The target is a DUF4404 domain-containing protein from Alteromonadales; the sequence shown may be one domain of it. The starting design is an antibody Fv, a heavy and a light variable domain. All structures and binding effects here are calculated; none has been measured.

Target sequence: MNKSELLNKIDQLRDAAENFEGYEKFAAKDDISNLKIKVNSMIISDIANKMSSISLPEIEDMDDQIKLANDAIESNESRVSAFNSAYGFLKNALGIVL

Starting design: VH: EVQLVESGGGLIQPGGSLRLSCAASGLSISEVPMSWVRQAPGKGLEWVSVITIGGNTYYADSVKGRFTISRDNSKNTLYLQMNSLRAEDTAVYYCARLYSDAESWGQGTLVTVSS VL: DIQMTQSPSSLSASVGDRVTITCQASQDIDDYLNWYQQKPGKAPKLLIYDATKLHTGVPSRFSGSGSGTDFTFTISSLQPEDIATYYCQQFYDGRLTFGQGTRLEIK

The two are predicted to dock like this:
Amino acid sequence: MNKSELLNKIDQLRDAAENFEGYEKFAAKDDISNLKIKVNSMIISDIANKMSSISLPEIEDMDDQIKLANDAIESNESRVSAFNSAYGFLKNALGIVL
Amino acid sequence: EVQLVESGGGLIQPGGSLRLSCAASGLSISEVPMSWVRQAPGKGLEWVSVITIGGNTYYADSVKGRFTISRDNSKNTLYLQMNSLRAEDTAVYYCARLYSDAESWGQGTLVTVSS
Amino acid sequence: DIQMTQSPSSLSASVGDRVTITCQASQDIDDYLNWYQQKPGKAPKLLIYDATKLHTGVPSRFSGSGSGTDFTFTISSLQPEDIATYYCQQFYDGRLTFGQGTRLEIK
Repeated sequence: MNKSELLNKIDQLRDAAENFEGYEKFAAKDDISNLKIKVNSMIISDIANKMSSISLPEIEDMDDQIKLANDAIESNESRVSAFNSAYGFLKNALGIVL
Repeated sequence: EVQLVESGGGLIQPGGSLRLSCAASGLSISEVPMSWVRQAPGKGLEWVSVITIGGNTYYADSVKGRFTISRDNSKNTLYLQMNSLRAEDTAVYYCARLYSDAESWGQGTLVTVSS
Repeated sequence: DIQMTQSPSSLSASVGDRVTITCQASQDIDDYLNWYQQKPGKAPKLLIYDATKLHTGVPSRFSGSGSGTDFTFTISSLQPEDIATYYCQQFYDGRLTFGQGTRLEIK
């Protein structure tokens, strides 16, 4: 996964957060915005190195969570949980410390 | 079935420090935003601090620079480190899960700052 | 910084009355507003979130309306157990600013 593909997934998560309810909407948008800023500041080769150890099934699982986070049929609780799973995966894969 | 239990309150002199804990069960504190809210005796509610899932922190101006919100996900526990305490920090301190479908609050822990 | 102004500060009403409490924000906060109930010696309880939505398990006599800067909380038929202090709270900027509260008593 290259930097451009990573930024596209972050934008899909931002789009999901726009449809959340309550404080989760503010918090998710704030979290994903900060992740995007961090990724934009990273060197392309550092991203490639960090992403190179991630298996195709792990990427597919994350993509399934992003899809769930954007699924209008799902409850707010379900969509927030899926968002957090995908966000947590990306943060951990990139070695971003809270 | 969600439980939030605050502890660590007590009597302290001005300038002192306390660490409040909020032990959670029935939820994971890493999956929702968490907050501290206080209430001075006979007064209204005052927000203190919040930590987002991403670890971003926000503080009320009255506590900024003196208080620090944090969490230990392995212990499922939220913390409030309170330094340079003042008489006006005297309050019951609540922790709260900020989740619009199922918001939860603890019962509070009393902090008294008195010389 | 966003200021929240609640009216009235206190209110006395009879069982069965319609009760209305208002909250005004110093700027447009869309629907980023909650209403809380607090009984003496108890933690606050969320009643209404996103200005109009009932929190789980909240009786339907409670309602909220408004958006932008002007918000209204209504109890359609006051019950004895509704004696409490009520707070609005904004969260538009990630800060959780409360109004000063409205103390509700039974005549």

Numbering runs sequentially along each chain. In the model, the Fv straddles a largely helical, acidic surface with target Tyr23 at its centre. Heavy Pro33, Val50 and Leu98 pack on Tyr23, as do light Phe91 and Leu96. Around this core, heavy Thr52, Gly54, Asn56 and Tyr58 reach Asp30, Asp31 and Asn34 through hydrogen bonds, while light Lys53 forms a salt bridge with Glu21. Heavy Asp101 is less comfortable, a negative charge close to Glu21. Each variant below is compared with the incumbent, the best design up to that point.

### Variant 1: heavy G54R + light G94S

Gly54 sits in CDR-H2, where its backbone hydrogen-bonds to target Asp31. Gly94, in CDR-L3, makes a backbone hydrogen bond to target Tyr23. The mutations give both glycines side chains, a long, positive one in the heavy chain and a small, polar one in the light.

The variant is predicted to bind far worse, and the starting design remains the incumbent. The model gives no trustworthy placement, so new contacts cannot be read. Arginine's opposite charge to Asp31 evidently does not rescue the pair; added bulk at tight glycine positions is a likely problem, though the two mutations cannot be separated.

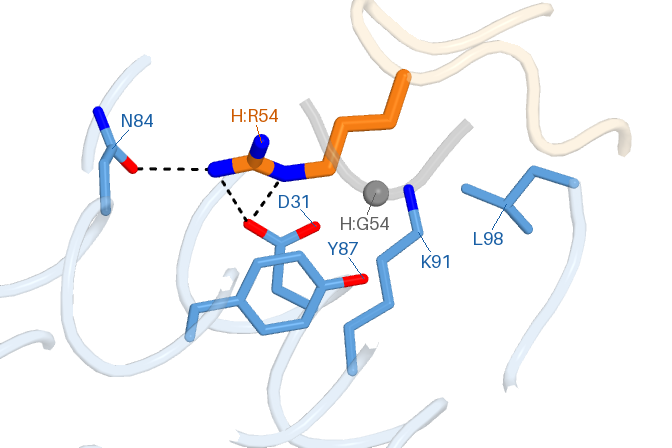
Heavy G54R, with the old residue in gray, the new one in orange and target residues Asp31, Asn84, Tyr87, Lys91 and Leu98 in blue. The close-ups each come from a single predicted structure, whose polar contacts are dashed; a bond that most other predictions lack is treated as absent in the text.

### Variant 2: heavy D101S + light Y92I

Asp101 is in CDR-H3, its negative charge near target Glu21. Tyr92, in CDR-L3, makes only slight contact with target Phe26. One mutation removes a charge; the other swaps an aromatic residue for an aliphatic one.

This variant is a better predicted binder and becomes the incumbent, carrying both mutations forward. Ser101 makes light contact with Glu24, Asn76 and Glu77, and Ile92 still only grazes Phe26. Such small changes do not explain the gain, nor show which mutation matters.

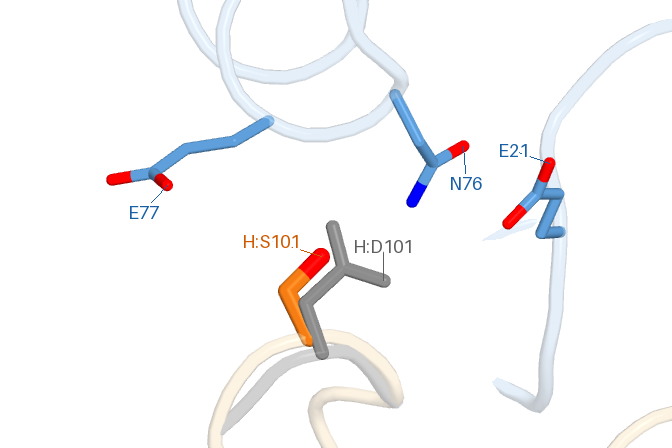
Heavy D101S beside target residues Glu21, Asn76 and Glu77.

### Variant 3: heavy G54P + heavy Y99W

Gly54 again offers its backbone to Asp31. Tyr99, in CDR-H3, packs on target Glu24 and Val80. Proline brings a rigid ring to the first position, and tryptophan a larger aromatic surface to the second.

Predicted affinity is lower, so the incumbent stands. Trp99 keeps its neighbours and adds Glu77. Pro54 packs on Asp31 and Tyr87, but its backbone hydrogen bond now goes to Lys91. Elsewhere, Ile53 gains packing on Asn84, while Thr52 loses its hydrogen bond to Asp31 and Asn56 its bond to Asp30. Those lost polar contacts may cost more than the extra packing returns.

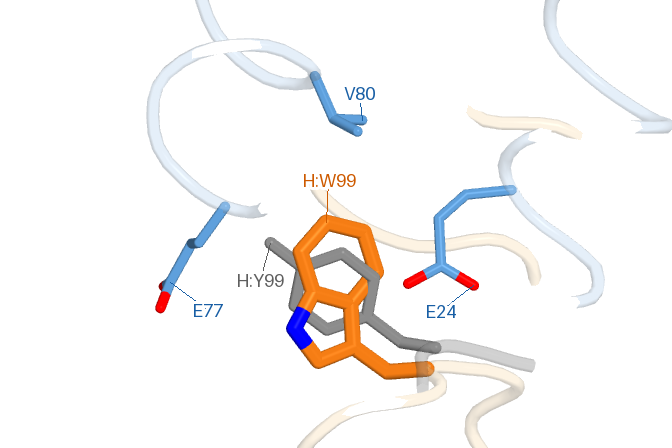
Heavy Y99W beside target residues Glu24, Glu77 and Val80.

### Variant 4: heavy S101L + light D50H

Ser101 lies lightly against Glu24, Asn76 and Glu77. In CDR-L2, the side chain of Asp50 hydrogen-bonds to the backbone of target Gly22, although its charge is close to Glu21. The mutations place a greasy side chain in CDR-H3 and replace the light-chain acid with histidine.

The variant is predicted to bind far worse and is set aside. No reliable arrangement emerges to show what the new residues touch. Leucine has no polar group to offer its acidic and amide neighbours, a plausible handicap, but the histidine could equally be responsible.

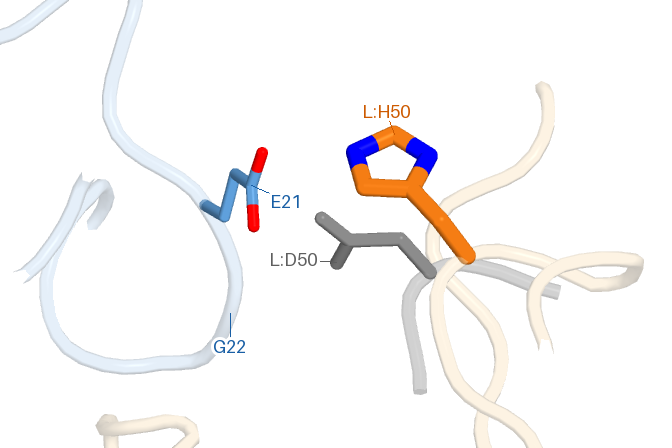
Light D50H laid onto the earlier design's pose, near target residues Glu21 and Gly22.

### Variant 5: light F91H + light G94A

Both mutations fall in CDR-L3. Phe91 packs on target Gly22 and Tyr23, and Gly94 lies lightly against Tyr23 and Phe26. Histidine keeps a ring but makes it smaller and more polar; alanine adds a single methyl group.

Predicted affinity is far lower, and the incumbent is unchanged. The model does not settle on a dependable interface. A more polar ring probably suits this packing site less well than phenylalanine, but the alanine may also contribute.

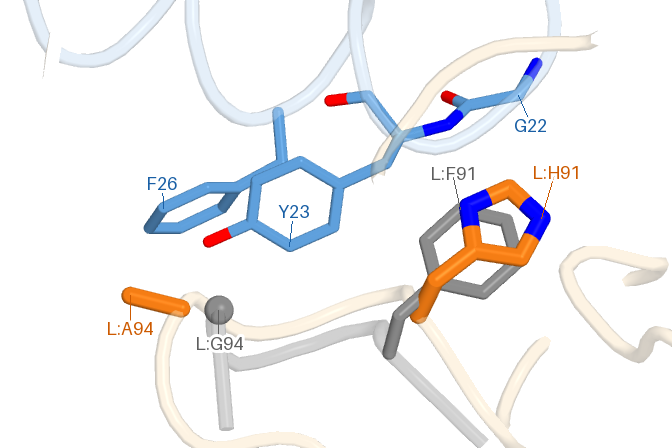
Light F91H and G94A laid onto the earlier design's pose, with target residues Gly22, Tyr23 and Phe26.

### Variant 6: heavy G54R + heavy S100T

Arginine returns at position 54, replacing the glycine whose backbone bonds to Asp31. Ser100, in CDR-H3, makes a backbone hydrogen bond to target Glu24; threonine keeps its hydroxyl and adds a methyl group.

This is a far poorer predicted binder, and both mutations are dropped. Once more, the modelled interface is too uncertain to read. G54R now appears in two strongly disfavoured pairs, which fits the idea that bulk is unwelcome there, yet neither pair isolates it.

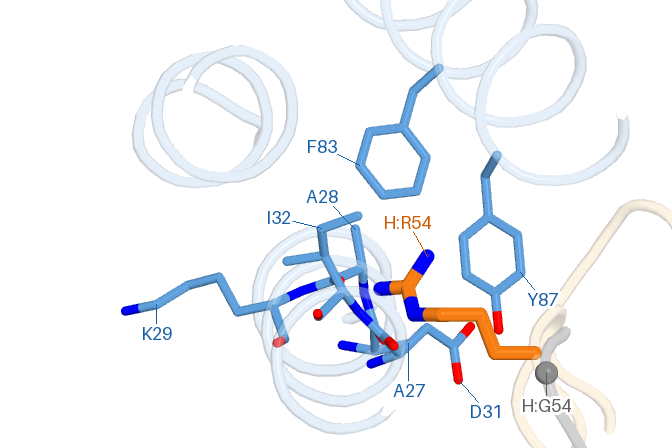
Heavy G54R laid onto the earlier design's pose, near target residues Ala27, Ala28, Lys29, Asp31, Ile32, Phe83 and Tyr87.

### Variant 7: light D50W + light K53L

These two CDR-L2 residues face the same target loop. Asp50 hydrogen-bonds to the backbone of Gly22 through its side chain, while Lys53 packs on Glu21 and forms a salt bridge with it. Tryptophan is far bulkier than the acid, and leucine is uncharged.

The variant is predicted to bind far worse, leaving the incumbent in place. The new side chains have no well-defined positions. Leucine cannot form a salt bridge with Glu21, a likely part of the loss, but the tryptophan's share is unknown.

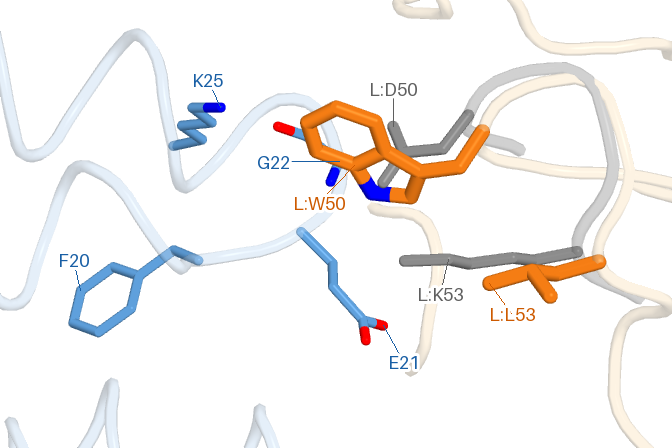
Light D50W and K53L laid onto the earlier design's pose, near target residues Phe20, Glu21, Gly22 and Lys25.

### Variant 8: heavy Y58H + heavy S101D

Tyr58, in CDR-H2, packs on and hydrogen-bonds to target Asp30. Ser101 still has only light contacts with Glu24, Asn76 and Glu77. Histidine is a smaller polar ring, and aspartate restores the starting residue at 101.

This variant is predicted to bind better and is the new incumbent, with both mutations kept. His58 retains the hydrogen bond to Asp30 and packs on Phe26. The side chain of Asp101 hydrogen-bonds to Asn76 and to the backbone of Glu77, despite lying near the negative charges of Glu21, Glu24 and Glu77. Ser100 also gains a bond to Asn76, and Ile53 packs on Asn84, while Asn56 loses its bond to Asp30. The added hydrogen bonds may offset the charge repulsion, but the gain belongs to the pair.

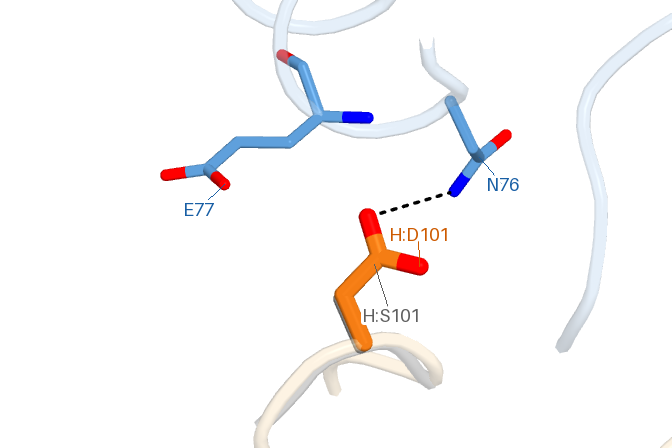
Heavy S101D beside target residues Asn76 and Glu77.

### Variant 9: heavy S100Y + light Y49W

Ser100 hydrogen-bonds to Glu24 through both backbone and side chain, and its side chain also reaches Asn76. Tyr49, a light-chain framework residue, packs on and hydrogen-bonds to Glu21. Both mutations enlarge the side chain.

Predicted affinity is far lower, so neither is retained. Tyr100 packs on Glu77 but loses serine's hydrogen bonds. Trp49 packs on Glu21 and Gly22 without the bond to Glu21. Heavy Glu31, Asn56 and Tyr99 also lose contacts, against one gain, Pro33 packing on Glu24. Extra aromatic surface seems a poor exchange for lost polar contacts.

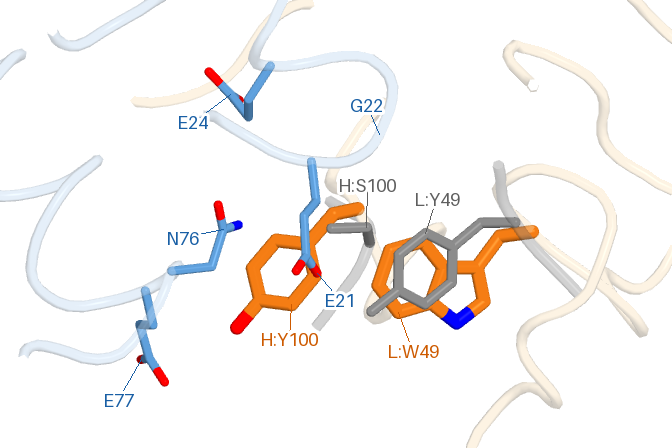
Heavy S100Y and light Y49W near target residues Glu21, Gly22, Glu24, Asn76 and Glu77.

### Variant 10: heavy L98V + light G94L

Leu98, in CDR-H3, packs on Tyr23. Gly94 approaches the same target residue with a backbone hydrogen bond. The heavy-chain side chain becomes shorter, while the light-chain glycine gains a bulky one.

The result is a far poorer predicted binder, and the incumbent holds. No clear interface is available for comparison. A reasonable inference is that leucine crowds the space beside Tyr23 that glycine leaves open, though L98V may also weaken packing.

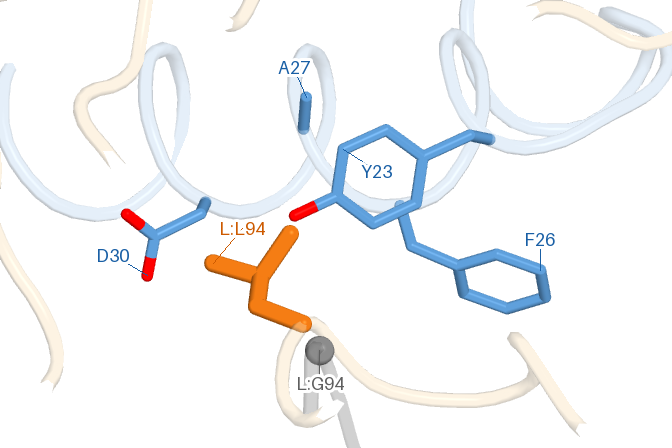
Light G94L near target residues Tyr23, Phe26, Ala27 and Asp30.

### Variant 11: heavy S100N + light Y32F

Ser100 bonds to Glu24 and Asn76. Tyr32, in CDR-L1, packs on target Lys25 and hydrogen-bonds to it. Asparagine is larger but still polar; phenylalanine keeps the ring and drops the hydroxyl.

The variant is predicted to bind far worse and goes no further. Asn100 makes only slight contacts with Glu21, Gly22, Glu24 and Asn76. Phe32 still packs on Lys25, but without a hydroxyl it cannot keep the hydrogen bond. Asp101 also loses its bond to the Glu77 backbone, while Tyr99 gains one to Glu77. Lost polar contacts are the likely common thread.

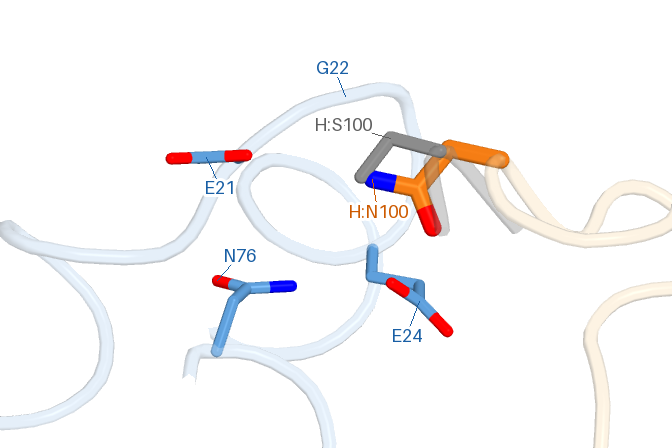
Heavy S100N beside target residues Glu21, Gly22, Glu24 and Asn76.

### Variant 12: heavy D101Y + light F91E

Asp101 bonds to Asn76 and the Glu77 backbone amid several acidic neighbours. Phe91 packs on Gly22 and Tyr23. The first mutation trades a charge for a large aromatic ring; the second trades an aromatic ring for a charge.

Predicted affinity is far lower, and the incumbent is kept. The model cannot place the new residues with confidence. A charged glutamate is a poor substitute for phenylalanine in a packing role, although the tyrosine's effect remains untested alone.

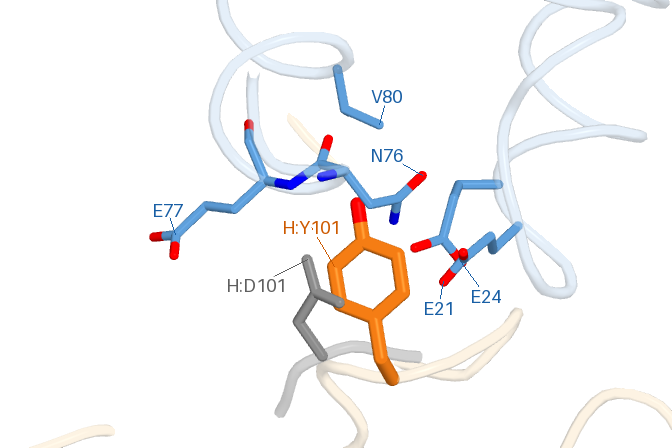
Heavy D101Y laid onto the earlier design's pose, near target residues Glu21, Glu24, Asn76, Glu77 and Val80.

### Variant 13: heavy V50F + light I92F

Val50, in CDR-H2, packs on Tyr23, and Ile92 just brushes Phe26. Both mutations introduce a phenylalanine.

The variant is predicted to bind worse, so both are discarded. Phe50 packs on Phe26 instead of Tyr23, while Phe92 touches Phe26 as lightly as before. Light Asn34 and Tyr36 gain hydrogen bonds to Tyr23, but Gly94 loses its own, and Asp101 loses its bond to the Glu77 backbone. The larger ring at 50 may disturb the fit around Tyr23; the mixed contact changes do not settle the matter.

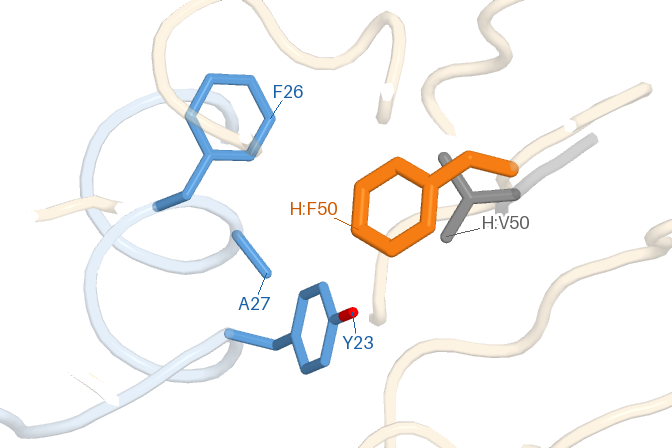
Heavy V50F beside target residues Tyr23, Phe26 and Ala27.

### Variant 14: heavy I53V + heavy H58F

Both residues are in CDR-H2. Ile53 packs on Asn84; His58 packs on Phe26 and hydrogen-bonds to Asp30. Valine is slightly smaller, and phenylalanine keeps a ring without its polar atoms.

This is a far poorer predicted binder, and the incumbent remains. Its interface is not resolved well enough to list new contacts. Phenylalanine's side chain cannot hydrogen-bond to Asp30, a probable cost, but I53V is not ruled out.

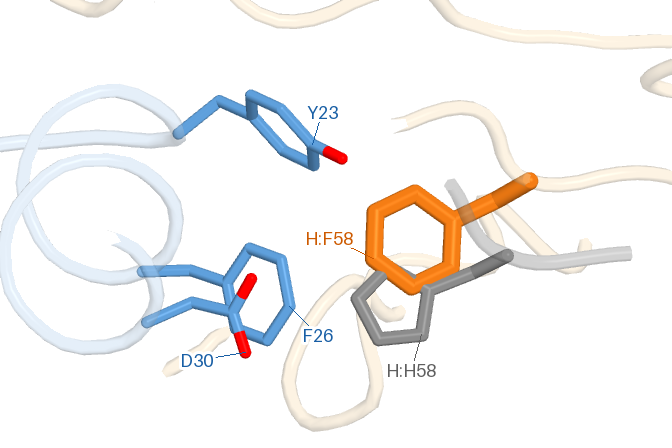
Heavy H58F near target residues Tyr23, Phe26 and Asp30.

### Variant 15: heavy Y99S + light F91V

Tyr99 packs on Glu24 and Glu77, and Phe91 on Gly22 and Tyr23. Each mutation replaces a large aromatic side chain with a small one.

Predicted affinity is lower, and neither mutation is adopted. Ser99 only skims Glu24, and Val91 keeps Tyr23 but loses Gly22. Light Tyr49 no longer packs on Glu21, and Gly94 loses its backbone bond to Tyr23. Reduced packing surface is the simplest explanation for the pair.

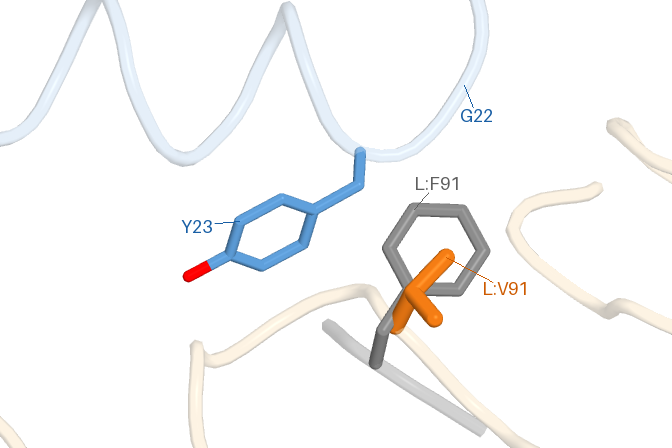
Light F91V beside target residues Gly22 and Tyr23.

### Variant 16: heavy E31D + light L96G

Glu31, in CDR-H1, makes a backbone hydrogen bond to target Asn84. Leu96, in CDR-L3, packs on Tyr23. Aspartate shortens the acid; glycine removes the leucine side chain altogether.

The variant is predicted to bind far worse and is rejected. Asp31 has only slight contact with Asn84, Gly96 has no lasting contact with the target, and Asp101 loses its bond to the Glu77 backbone. Losing leucine's packing on Tyr23 is a likely contributor, alongside the weakened Asn84 contact.

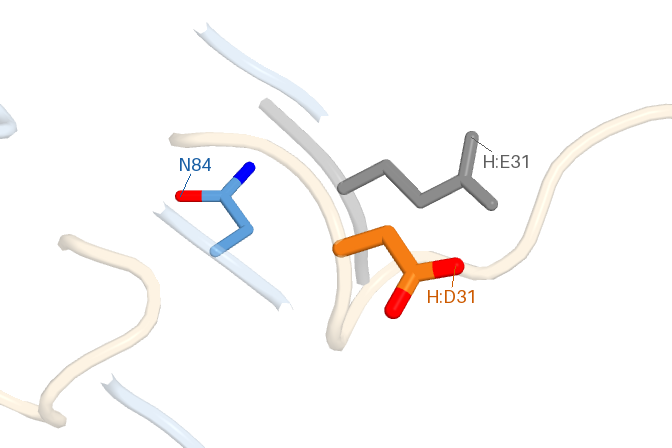
Heavy E31D beside target residue Asn84.

### The final design

Final design: VH: EVQLVESGGGLIQPGGSLRLSCAASGLSISEVPMSWVRQAPGKGLEWVSVITIGGNTHYADSVKGRFTISRDNSKNTLYLQMNSLRAEDTAVYYCARLYSDAESWGQGTLVTVSS VL: DIQMTQSPSSLSASVGDRVTITCQASQDIDDYLNWYQQKPGKAPKLLIYDATKLHTGVPSRFSGSGSGTDFTFTISSLQPEDIATYYCQQFIDGRLTFGQGTRLEIK

The incumbent from variant 8 is the overall best, predicted to bind far better than the start, with moderate confidence in its interface. It differs by only two mutations, heavy Y58H and light Y92I, because position 101 has returned to aspartate.

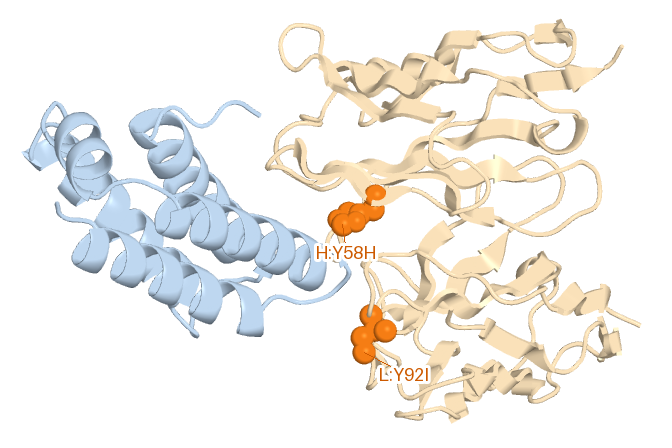
The whole final complex, with the target in pale blue, the binder in pale orange and the side chains that differ from the start as orange spheres.

### What this target wants from a binder

The predictions favor a snug hydrophobic centre around target Tyr23, built from heavy Pro33, Val50 and Leu98 with light Phe91 and Leu96. Position 91 has the broadest support: histidine, glutamate and valine all appear in disfavoured pairs, consistent with a need for a large, nonpolar ring.

Around that centre, the predictions favor polar side chains that satisfy the acidic surface: heavy Thr52, Asn56 and His58 toward Asp30, Asp31 and Asn34, heavy Ser100 toward Glu24 and Asn76, and light Tyr49 and Lys53 toward Glu21. Light Tyr32 does the same for Lys25. At heavy 58, a ring that can hydrogen-bond looks preferable to phenylalanine. Heavy 101 is subtler: serine and aspartate each arrive in an improved pair, so removing its negative charge is not a dependable rule, while leucine and tyrosine appear only in much poorer ones.

Glycine looks the safest choice at heavy 54 and light 94, where every replacement tried belongs to a disfavoured pair. Avoid bulk there, greasy substitutions at hydrogen-bonding positions, and trimming of the side chains around Tyr23. Since every variant changes two residues at once, these remain patterns to test singly, not proven effects of individual mutations.